Designing a nanobody against a zinc-ribbon protein from Halorussus

Charged and polar side chains are comfortable in water, and a binder that covers them must replace the interactions they lose. That was the problem at this site on a zinc-ribbon domain-containing protein from Halorussus, where acidic, basic and nonpolar groups lay close together across a helix, strands and loops. All structures and outcomes described here were computed, not measured.

Target sequence: MSDDANVSVDRTDREESGGDSEALRARVESLEETVETLTRRLSDLEGNVTWMARHQAAETGNGACPNCNTGGALTVERAPTGKKEVRCTNCDESLR

Starting nanobody sequence: QVQLQESGGGLVQAGGSLRLSCAASGRTSGIYDMGWFRQAPGKEREFVAAVEWSDGSTYNADSVKGRFTISRDNAKNTVSLQMNSLKPEDTAVYYCAAEAATSSGPFSRWYWGQGTQVTVSS

Structure prediction before any mutation:
Amino acid sequence: MSDDANVSVDRTDREESGGDSEALRARVESLEETVETLTRRLSDLEGNVTWMARHQAAETGNGACPNCNTGGALTVERAPTGKKEVRCTNCDESLR
Amino acid sequence: QVQLQESGGGLVQAGGSLRLSCAASGRTSGIYDMGWFRQAPGKEREFVAAVEWSDGSTYNADSVKGRFTISRDNAKNTVSLQMNSLKPEDTAVYYCAAEAATSSGPFSRWYWGQGTQVTVSS
């Protein structure tokens, strides 16, 4: 977390300028963009890890759940339709 | 996230026909499979028929093959089950079910309707 203690005030007698609000809004906007970027990257990584976890469980019958992060929780089971699926025994989600 | 509403159940004589319908609402863009299951008193719920949403492929249990036909209406997010040549052993509560994506990415769950009673009398 970066420290905003470096923000300077150029005069003590007039601090009501719009500059402080504008600077703060710009920082909020930049952080929101960063959050968007990180969220997108996290989603991509989650997809990749889930694909790998699904294939590992299909090969070995076991694996860590990428949704709830519980080790050994993945199992290969029959879906209600009879199709094979990889399901987490802790959070009950199926991996697609 | 997905709500399922069944209709079309009732009382019918052996050899007769019924058509069940199930409408999906809510977050329907994430449906993978949708279909029908049934449960007779004192028995486990069993698979009847399903449609794979991506390509429209259908699957039937051996016990109903040739007698039941599942169909899909993409425009209404609806599946229907045409049940012909009904037998007393088909008596059960019929449940609509869908496998659909959850809000947590590449994960899914099964969602279930409340069921509709089908009774086949001799």

Residues are numbered sequentially along each chain, not by an antibody scheme. In the starting model, the binder's CDR3 loop ran from the target's helix at Glu46 and Thr50 to the stretch from Cys91 to Arg96. CDR1 and CDR2 met the target's Lys83, while the framework residues Phe37, Phe47 and Trp112 rested against its Pro80 and Thr81. Each step introduced mutations into the best design so far, called the reference.

Step 1. With Phe107Gln and Arg109Ile, both in CDR3, predicted affinity was lower than that of the reference. Phe107 had nestled among the target's Glu46, Pro66, Asn67, Glu93 and Leu95. Arg109 had formed a salt bridge with its Glu93 and a hydrogen bond to the Cys91 backbone, neither of which an isoleucine side chain can make. The variant could not be placed reliably, so its new contacts were unknown, and it was dropped.

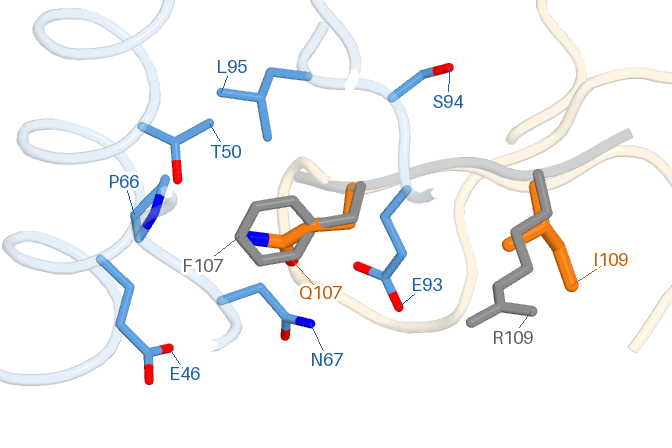
Phe107Gln and Arg109Ile near the target's Pro66, Asn67, Glu93 and Leu95, with old side chains gray, new ones orange and target residues blue. Here and below, any dashes link polar atoms that lie close in one sampled model; the text counts only contacts that most of the models share.

Step 2. The variant carrying Glu52Gly in CDR2 and Thr102Gln, Ser104Arg and Phe107Leu in CDR3 was modelled to bind less tightly. Glycine removed the acid that had paired with the target's Lys83. Thr102 had hydrogen-bonded to its Glu93, Ser104 had only grazed Glu46 and Asn67, and leucine offered less surface than the ring at 107. Without a dependable model of the complex, the loss could not be traced to any one mutation.

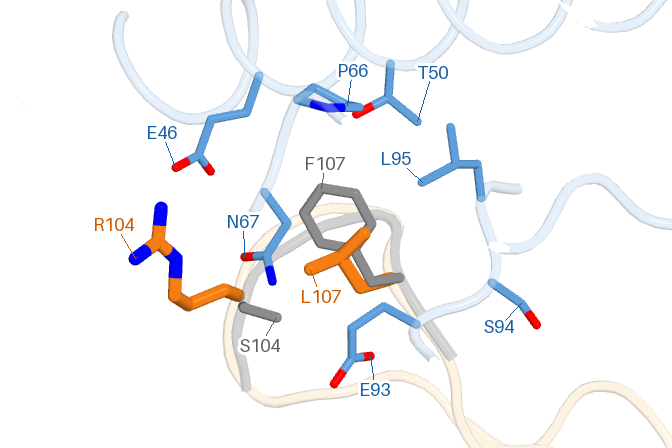
Phe107Leu and Ser104Arg with the target's Glu46, Pro66, Asn67, Glu93 and Leu95.

Step 3. Pro106Leu, in CDR3, seemed to do little to predicted binding. Proline had leaned on the target's helix at Glu46 and Thr50, whereas leucine touched Glu46 and Gly47. Both kept a main-chain hydrogen bond with its Arg96. One small patch of contact had apparently been traded for another, and the starting design remained the reference.

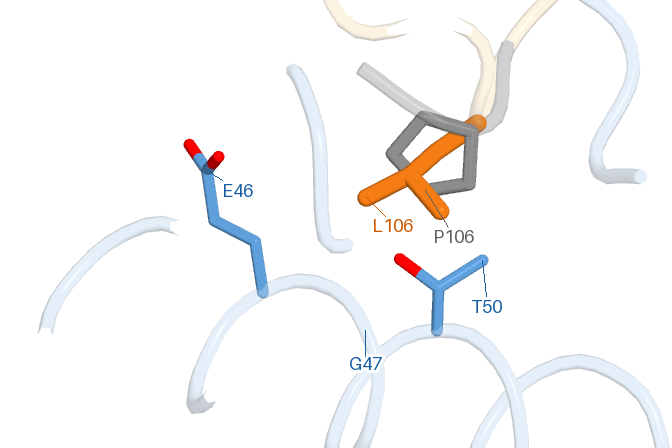
Pro106Leu beside the target's Glu46, Gly47 and Thr50.

Step 4. For Tyr32Leu and Asp33Glu in CDR1, with Ser104Asp and Arg109Asn in CDR3, the computed change in binding was a decrease. Tyr32 had lain against the target's Arg96, and Asp33 had paired with its Lys83. The variant's position was uncertain, but it had lost a positive charge beside the target's Glu93 and gained a negative one near Glu46. Both could plausibly have been unwelcome on this acidic surface.

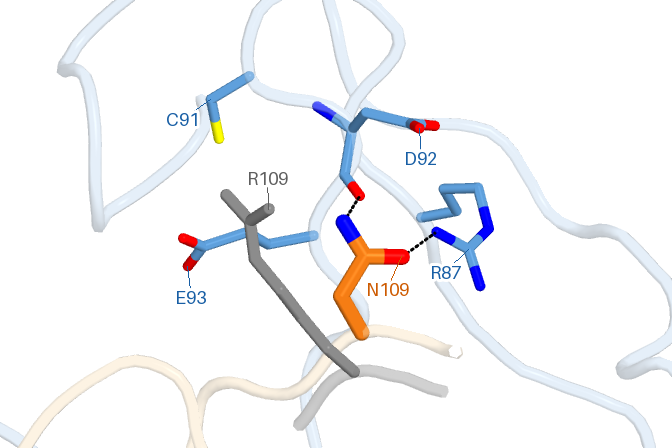
Arg109Asn with the target's Arg87, Cys91, Asp92 and Glu93.

Step 5. Where Asp33Ser, Ala50Phe, Ser104Val and Arg109His were made, predicted affinity slipped. Serine and a mostly neutral histidine were poor substitutes for the charges that had paired with the target's Lys83 and Glu93. In CDR2, a bulky ring replaced an alanine that had just brushed its Thr81. No trustworthy arrangement emerged to separate these effects, and the reference stood.

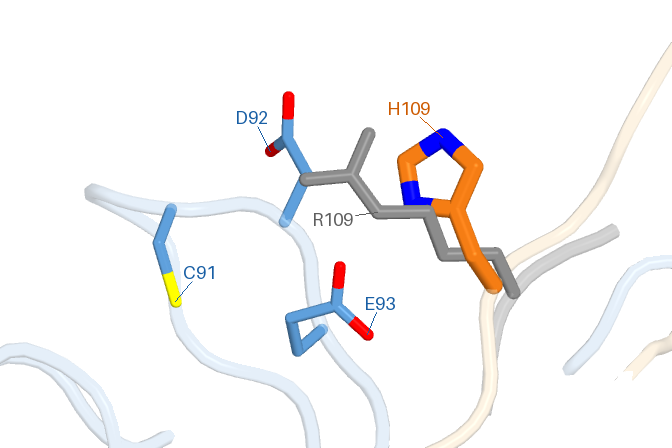
Arg109His next to the target's Cys91, Asp92 and Glu93.

Step 6. With Ser57Thr in CDR2 and Ser108Ala in CDR3, predicted binding stayed about where it was. Position 57 had no lasting contact with the target in either form. Ala108 kept the main-chain pairing with the target's Ser94, which also picked up hydrogen bonds from the Ala108 backbone and the binder's Glu99. The serine hydroxyl at 108 therefore looked dispensable, but the new bonds brought no clear gain and neither mutation was kept.

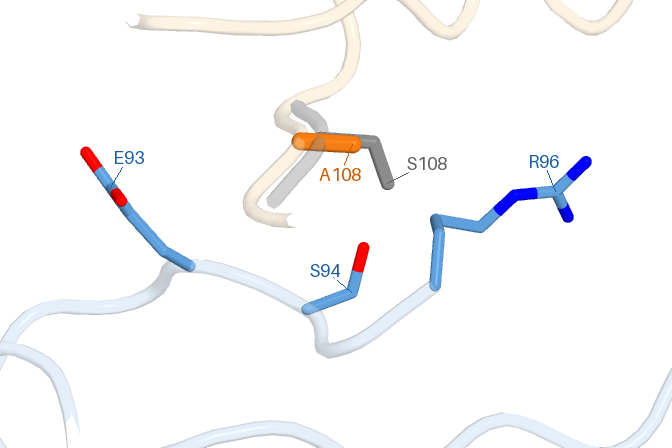
Ser108Ala alongside the target's Glu93, Ser94 and Arg96.

Step 7. The Pro106Tyr variant's predicted affinity was higher than that of the reference. Tyrosine covered the target's Glu46, Gly47 and Thr50 together, where proline and leucine had each reached only part of that patch, and the main-chain bond to Arg96 survived. Glycine leaves an open spot on a helix, which probably suited a broad, flat ring. This variant became the reference.

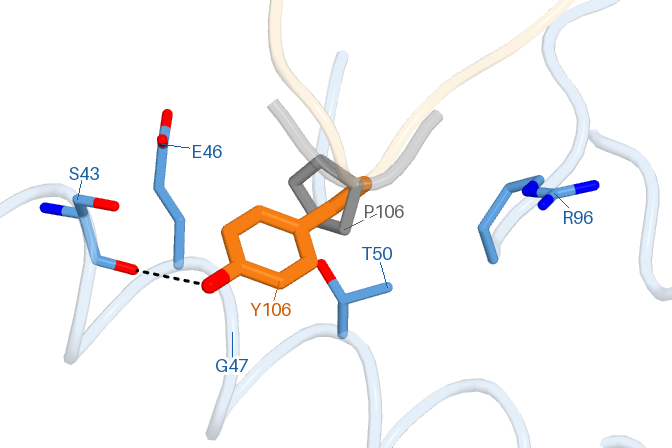
Pro106Tyr with the target's Ser43, Glu46, Gly47, Thr50 and Arg96.

Step 8. Tyr32Met, Ser108His, Arg109Leu and Trp110Met gave a complex modelled to bind far less tightly. Tyr32 and Ser108 had both touched the target's Arg96, Arg109 had engaged its Cys91 and Glu93, and Trp110 in CDR3 had covered its Pro80 and Thr81. Losing aromatic surface and a charge together may have been too much, although the variant could not be positioned well enough to tell. It was discarded.

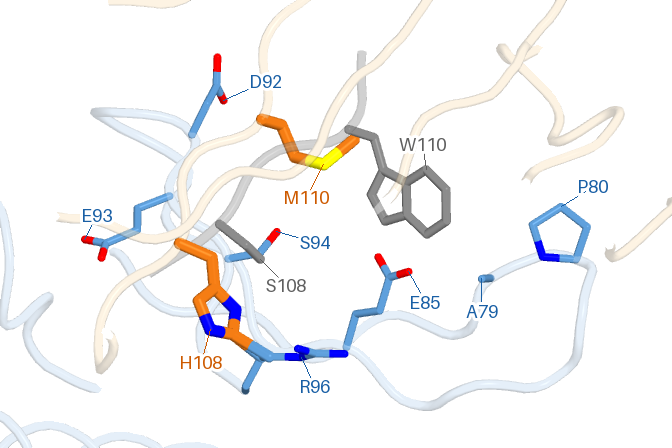
Ser108His and Trp110Met with the target's Ala79, Pro80, Ser94 and Arg96.

Step 9. Tyr106Leu with Arg109Gln seemed to hurt predicted binding, and the model gave no firm placement. Leucine had earlier only matched proline at 106, so giving up tyrosine's coverage of the target's helix could have explained the decline by itself. Glutamine also removed the charge facing the target's Glu93, at a cost that could not be separated out.

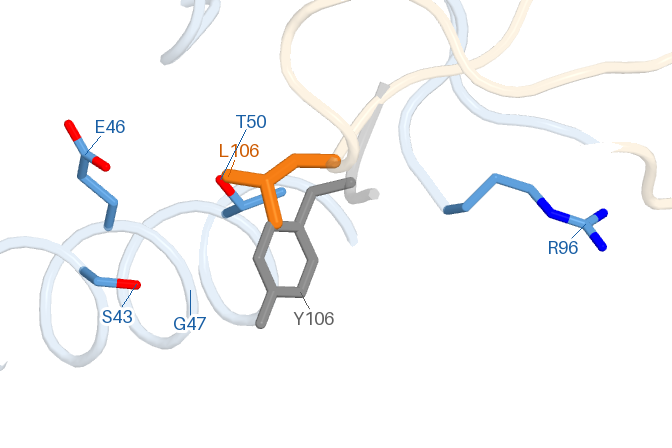
Tyr106Leu near the target's Ser43, Glu46, Gly47 and Thr50.

Step 10. The computed effect of Asp33Gly, Glu99Tyr, Tyr106Ala and Ser108Pro was a large decrease in binding. The binder lost the acids that had paired with the target's Lys83 and Arg96, along with the ring on the helix. Proline also lacks a backbone NH and may have disturbed the pairing of position 108 with the target's Ser94. These remained inferences, since the new complex was poorly defined.

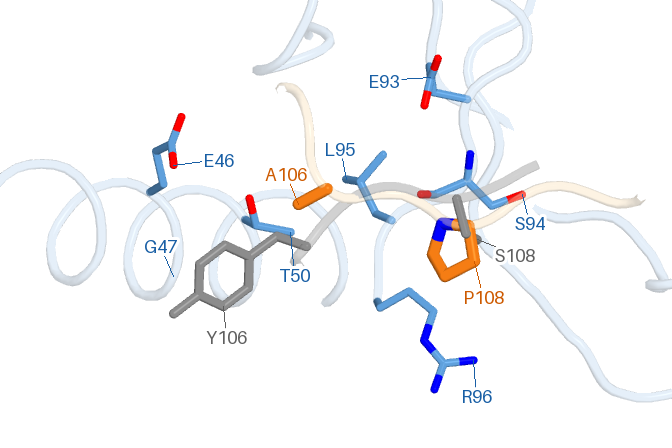
Tyr106Ala and Ser108Pro, laid onto the earlier design's pose, with the target's Glu46, Thr50, Ser94 and Arg96.

Step 11. Once Tyr32Gly and Phe107Asp were made, predicted affinity fell steeply, with no reliable binding geometry. Glycine left no side chain to meet the target's Arg96. Aspartate put a negative charge where phenylalanine had touched its Pro66, Asn67, Glu93 and Leu95, so repulsion from Glu93 may have contributed.

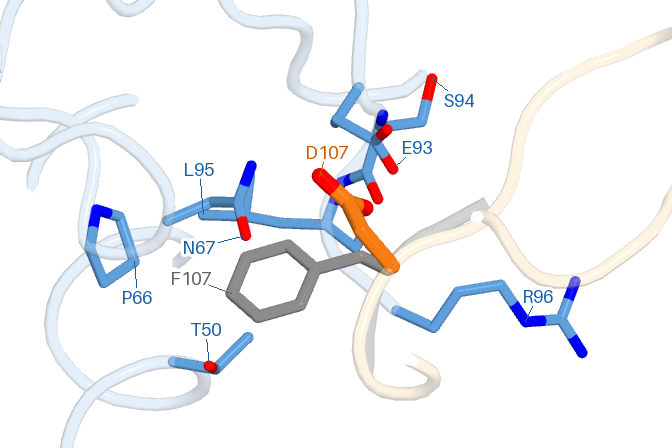
Phe107Asp, laid onto the earlier design's pose, among the target's Pro66, Asn67, Glu93 and Leu95.

Step 12. With Asp33Asn and Tyr106Val, predicted binding went down. Asparagine has roughly the shape of aspartate but no charge to pair with the target's Lys83, and valine was probably too short to span the helix as tyrosine had. The variant's contacts could not be established, and the design from step 7 remained the reference.

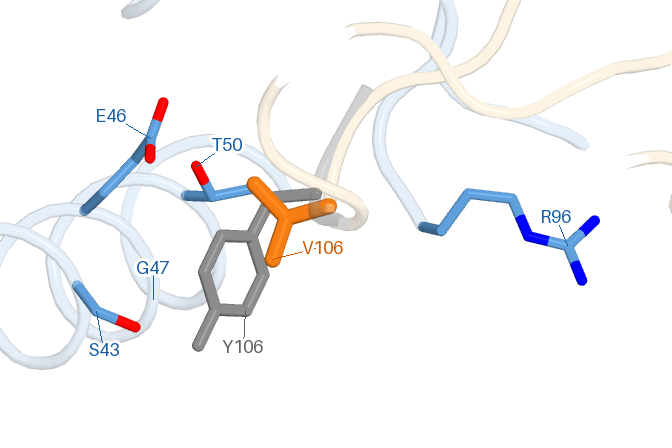
Tyr106Val with the target's Ser43, Glu46, Gly47 and Thr50.

Step 13. Asp33Glu, Met34Ala, Ser104Asn and Arg109Lys together gave a higher predicted affinity. Glu33 preserved the salt bridge with the target's Lys83, while position 34 in CDR1 stayed out of steady contact. Asn104 hydrogen-bonded to the target's Glu46, which serine had scarcely reached. Lys109 gave up arginine's salt bridge and its bond to Cys91, lying instead against the target's Asp92 and Glu93. Unlike the earlier replacements at 109, it kept a full positive charge near these acids, which may have mattered more than the exact bonds. No single mutation could be credited, and all four entered the reference.

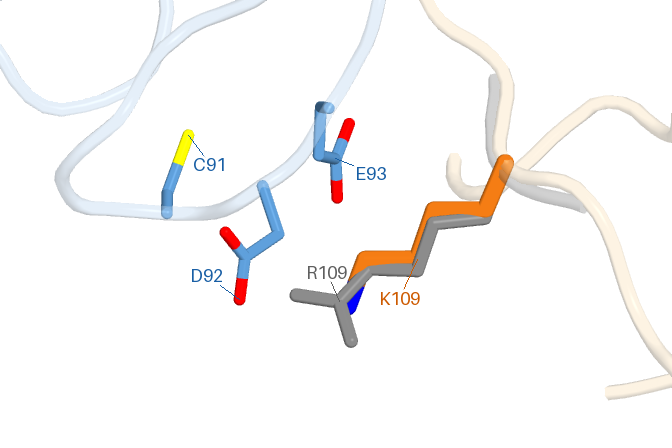
Arg109Lys beside the target's Cys91, Asp92 and Glu93.

Step 14. The variant with Gly105Pro and Phe107Thr, both in CDR3, was modelled to bind far more tightly. Thr107 let go of the target's Pro66 and Leu95, stayed against Asn67 and Glu93, and added a hydrogen bond to Glu93. Pro105 made no steady contact, where glycine had skimmed Arg96, but it may have stiffened the loop. Nearby, the binder's Asn104 switched its hydrogen bond from Glu46 to Asn67, and Tyr106 now touched and hydrogen-bonded to the target's Ser43. A small, neutral hydroxyl side chain may have suited this polar spot in a way that glutamine, leucine and aspartate did not, though none was tested alone. Both mutations were carried forward.

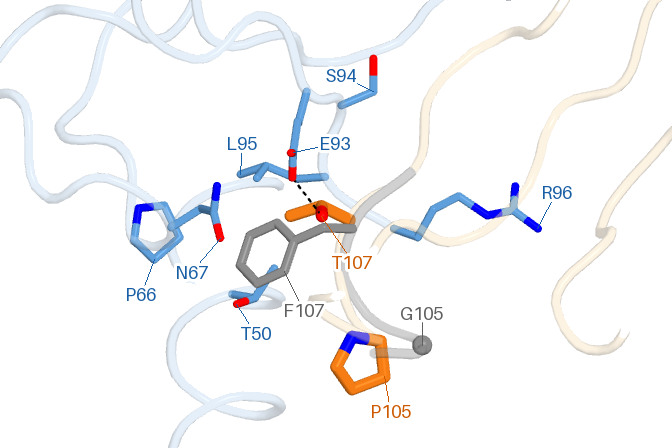
Phe107Thr and Gly105Pro with the target's Pro66, Asn67, Glu93, Leu95 and Arg96.

Step 15. Tyr32Asn, Glu99Asn, Asn104Ser and Trp110Tyr seemed to hurt predicted binding badly. Asn32 still touched the target's Arg96, but Asn99 lost the salt bridge to it, and any relief from removing a like charge near the target's Glu85 did not rescue the variant. Ser104 no longer bonded to Asn67. Tyr110 reached only the target's Pro80, where tryptophan had also covered Ala79 and Thr81, and the binder's Lys109 lost contact with Asp92. The reference was retained.

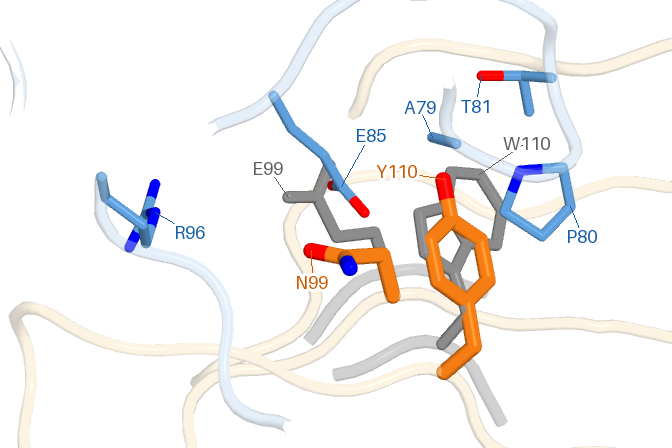
Trp110Tyr and Glu99Asn with the target's Ala79, Pro80, Thr81, Glu85 and Arg96.

Step 16. Trp110Phe alone produced a large decrease in computed binding. Like tyrosine, phenylalanine kept the target's Pro80 but lost Ala79 and Thr81. Aromatic character was evidently not enough, and the larger fused ring of tryptophan seemed necessary to span this patch. That also fitted the steep losses in the variants with methionine or tyrosine here.

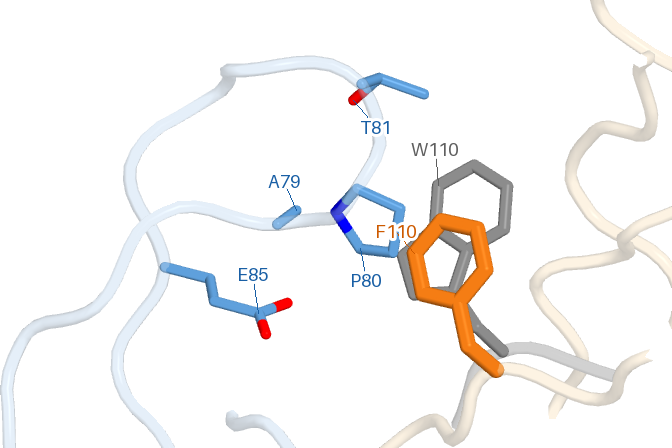
Trp110Phe with the target's Ala79, Pro80, Thr81 and Glu85.

The best design was the one from step 14, carrying Asp33Glu, Met34Ala, Ser104Asn, Gly105Pro, Pro106Tyr, Phe107Thr and Arg109Lys. It was predicted to bind far better than the start, although its modelled interface was only moderately certain.

Final nanobody sequence: QVQLQESGGGLVQAGGSLRLSCAASGRTSGIYEAGWFRQAPGKEREFVAAVEWSDGSTYNADSVKGRFTISRDNAKNTVSLQMNSLKPEDTAVYYCAAEAATSNPYTSKWYWGQGTQVTVSS

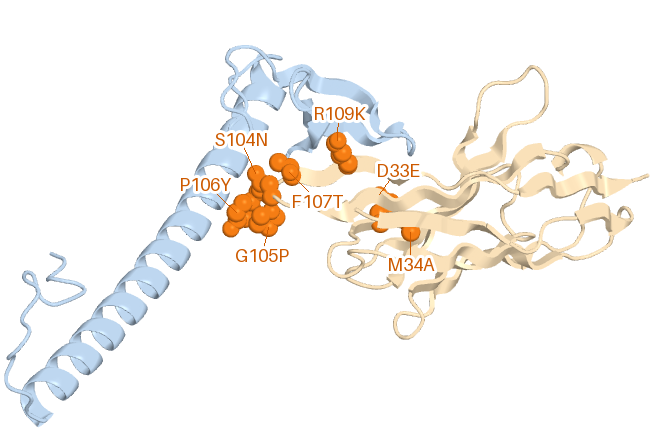
The whole final complex, with the target pale blue, the binder pale orange and the side chains that differ from the start as orange spheres.

The predictions favored large rings at two binder positions, and single mutations supported both: tryptophan at 110 over the target's Ala79, Pro80 and Thr81, and tyrosine at 106 along its helix from Ser43 to Thr50. The binder's Phe37, Phe47 and Trp112, never varied, flanked the first patch, and Tyr32 lay against the target's Arg96. Main-chain bonds from positions 106 and 108 held CDR3 to the target's Arg96 and Ser94.

On evidence from combined mutations, the predictions also favored acids at 33 and 99 facing the target's Lys83 and Arg96, and a positive charge at 109 by its Asp92 and Glu93. Neutral hydrogen-bonding side chains at 102, 104 and 107 suited its Glu93 and Asn67, with proline at 105 in the same loop. The changes to avoid, by these predictions, were shrinking the rings at 106 or 110, removing those complementary charges, adding acids near the target's Glu46 or Glu93, and putting proline at 108.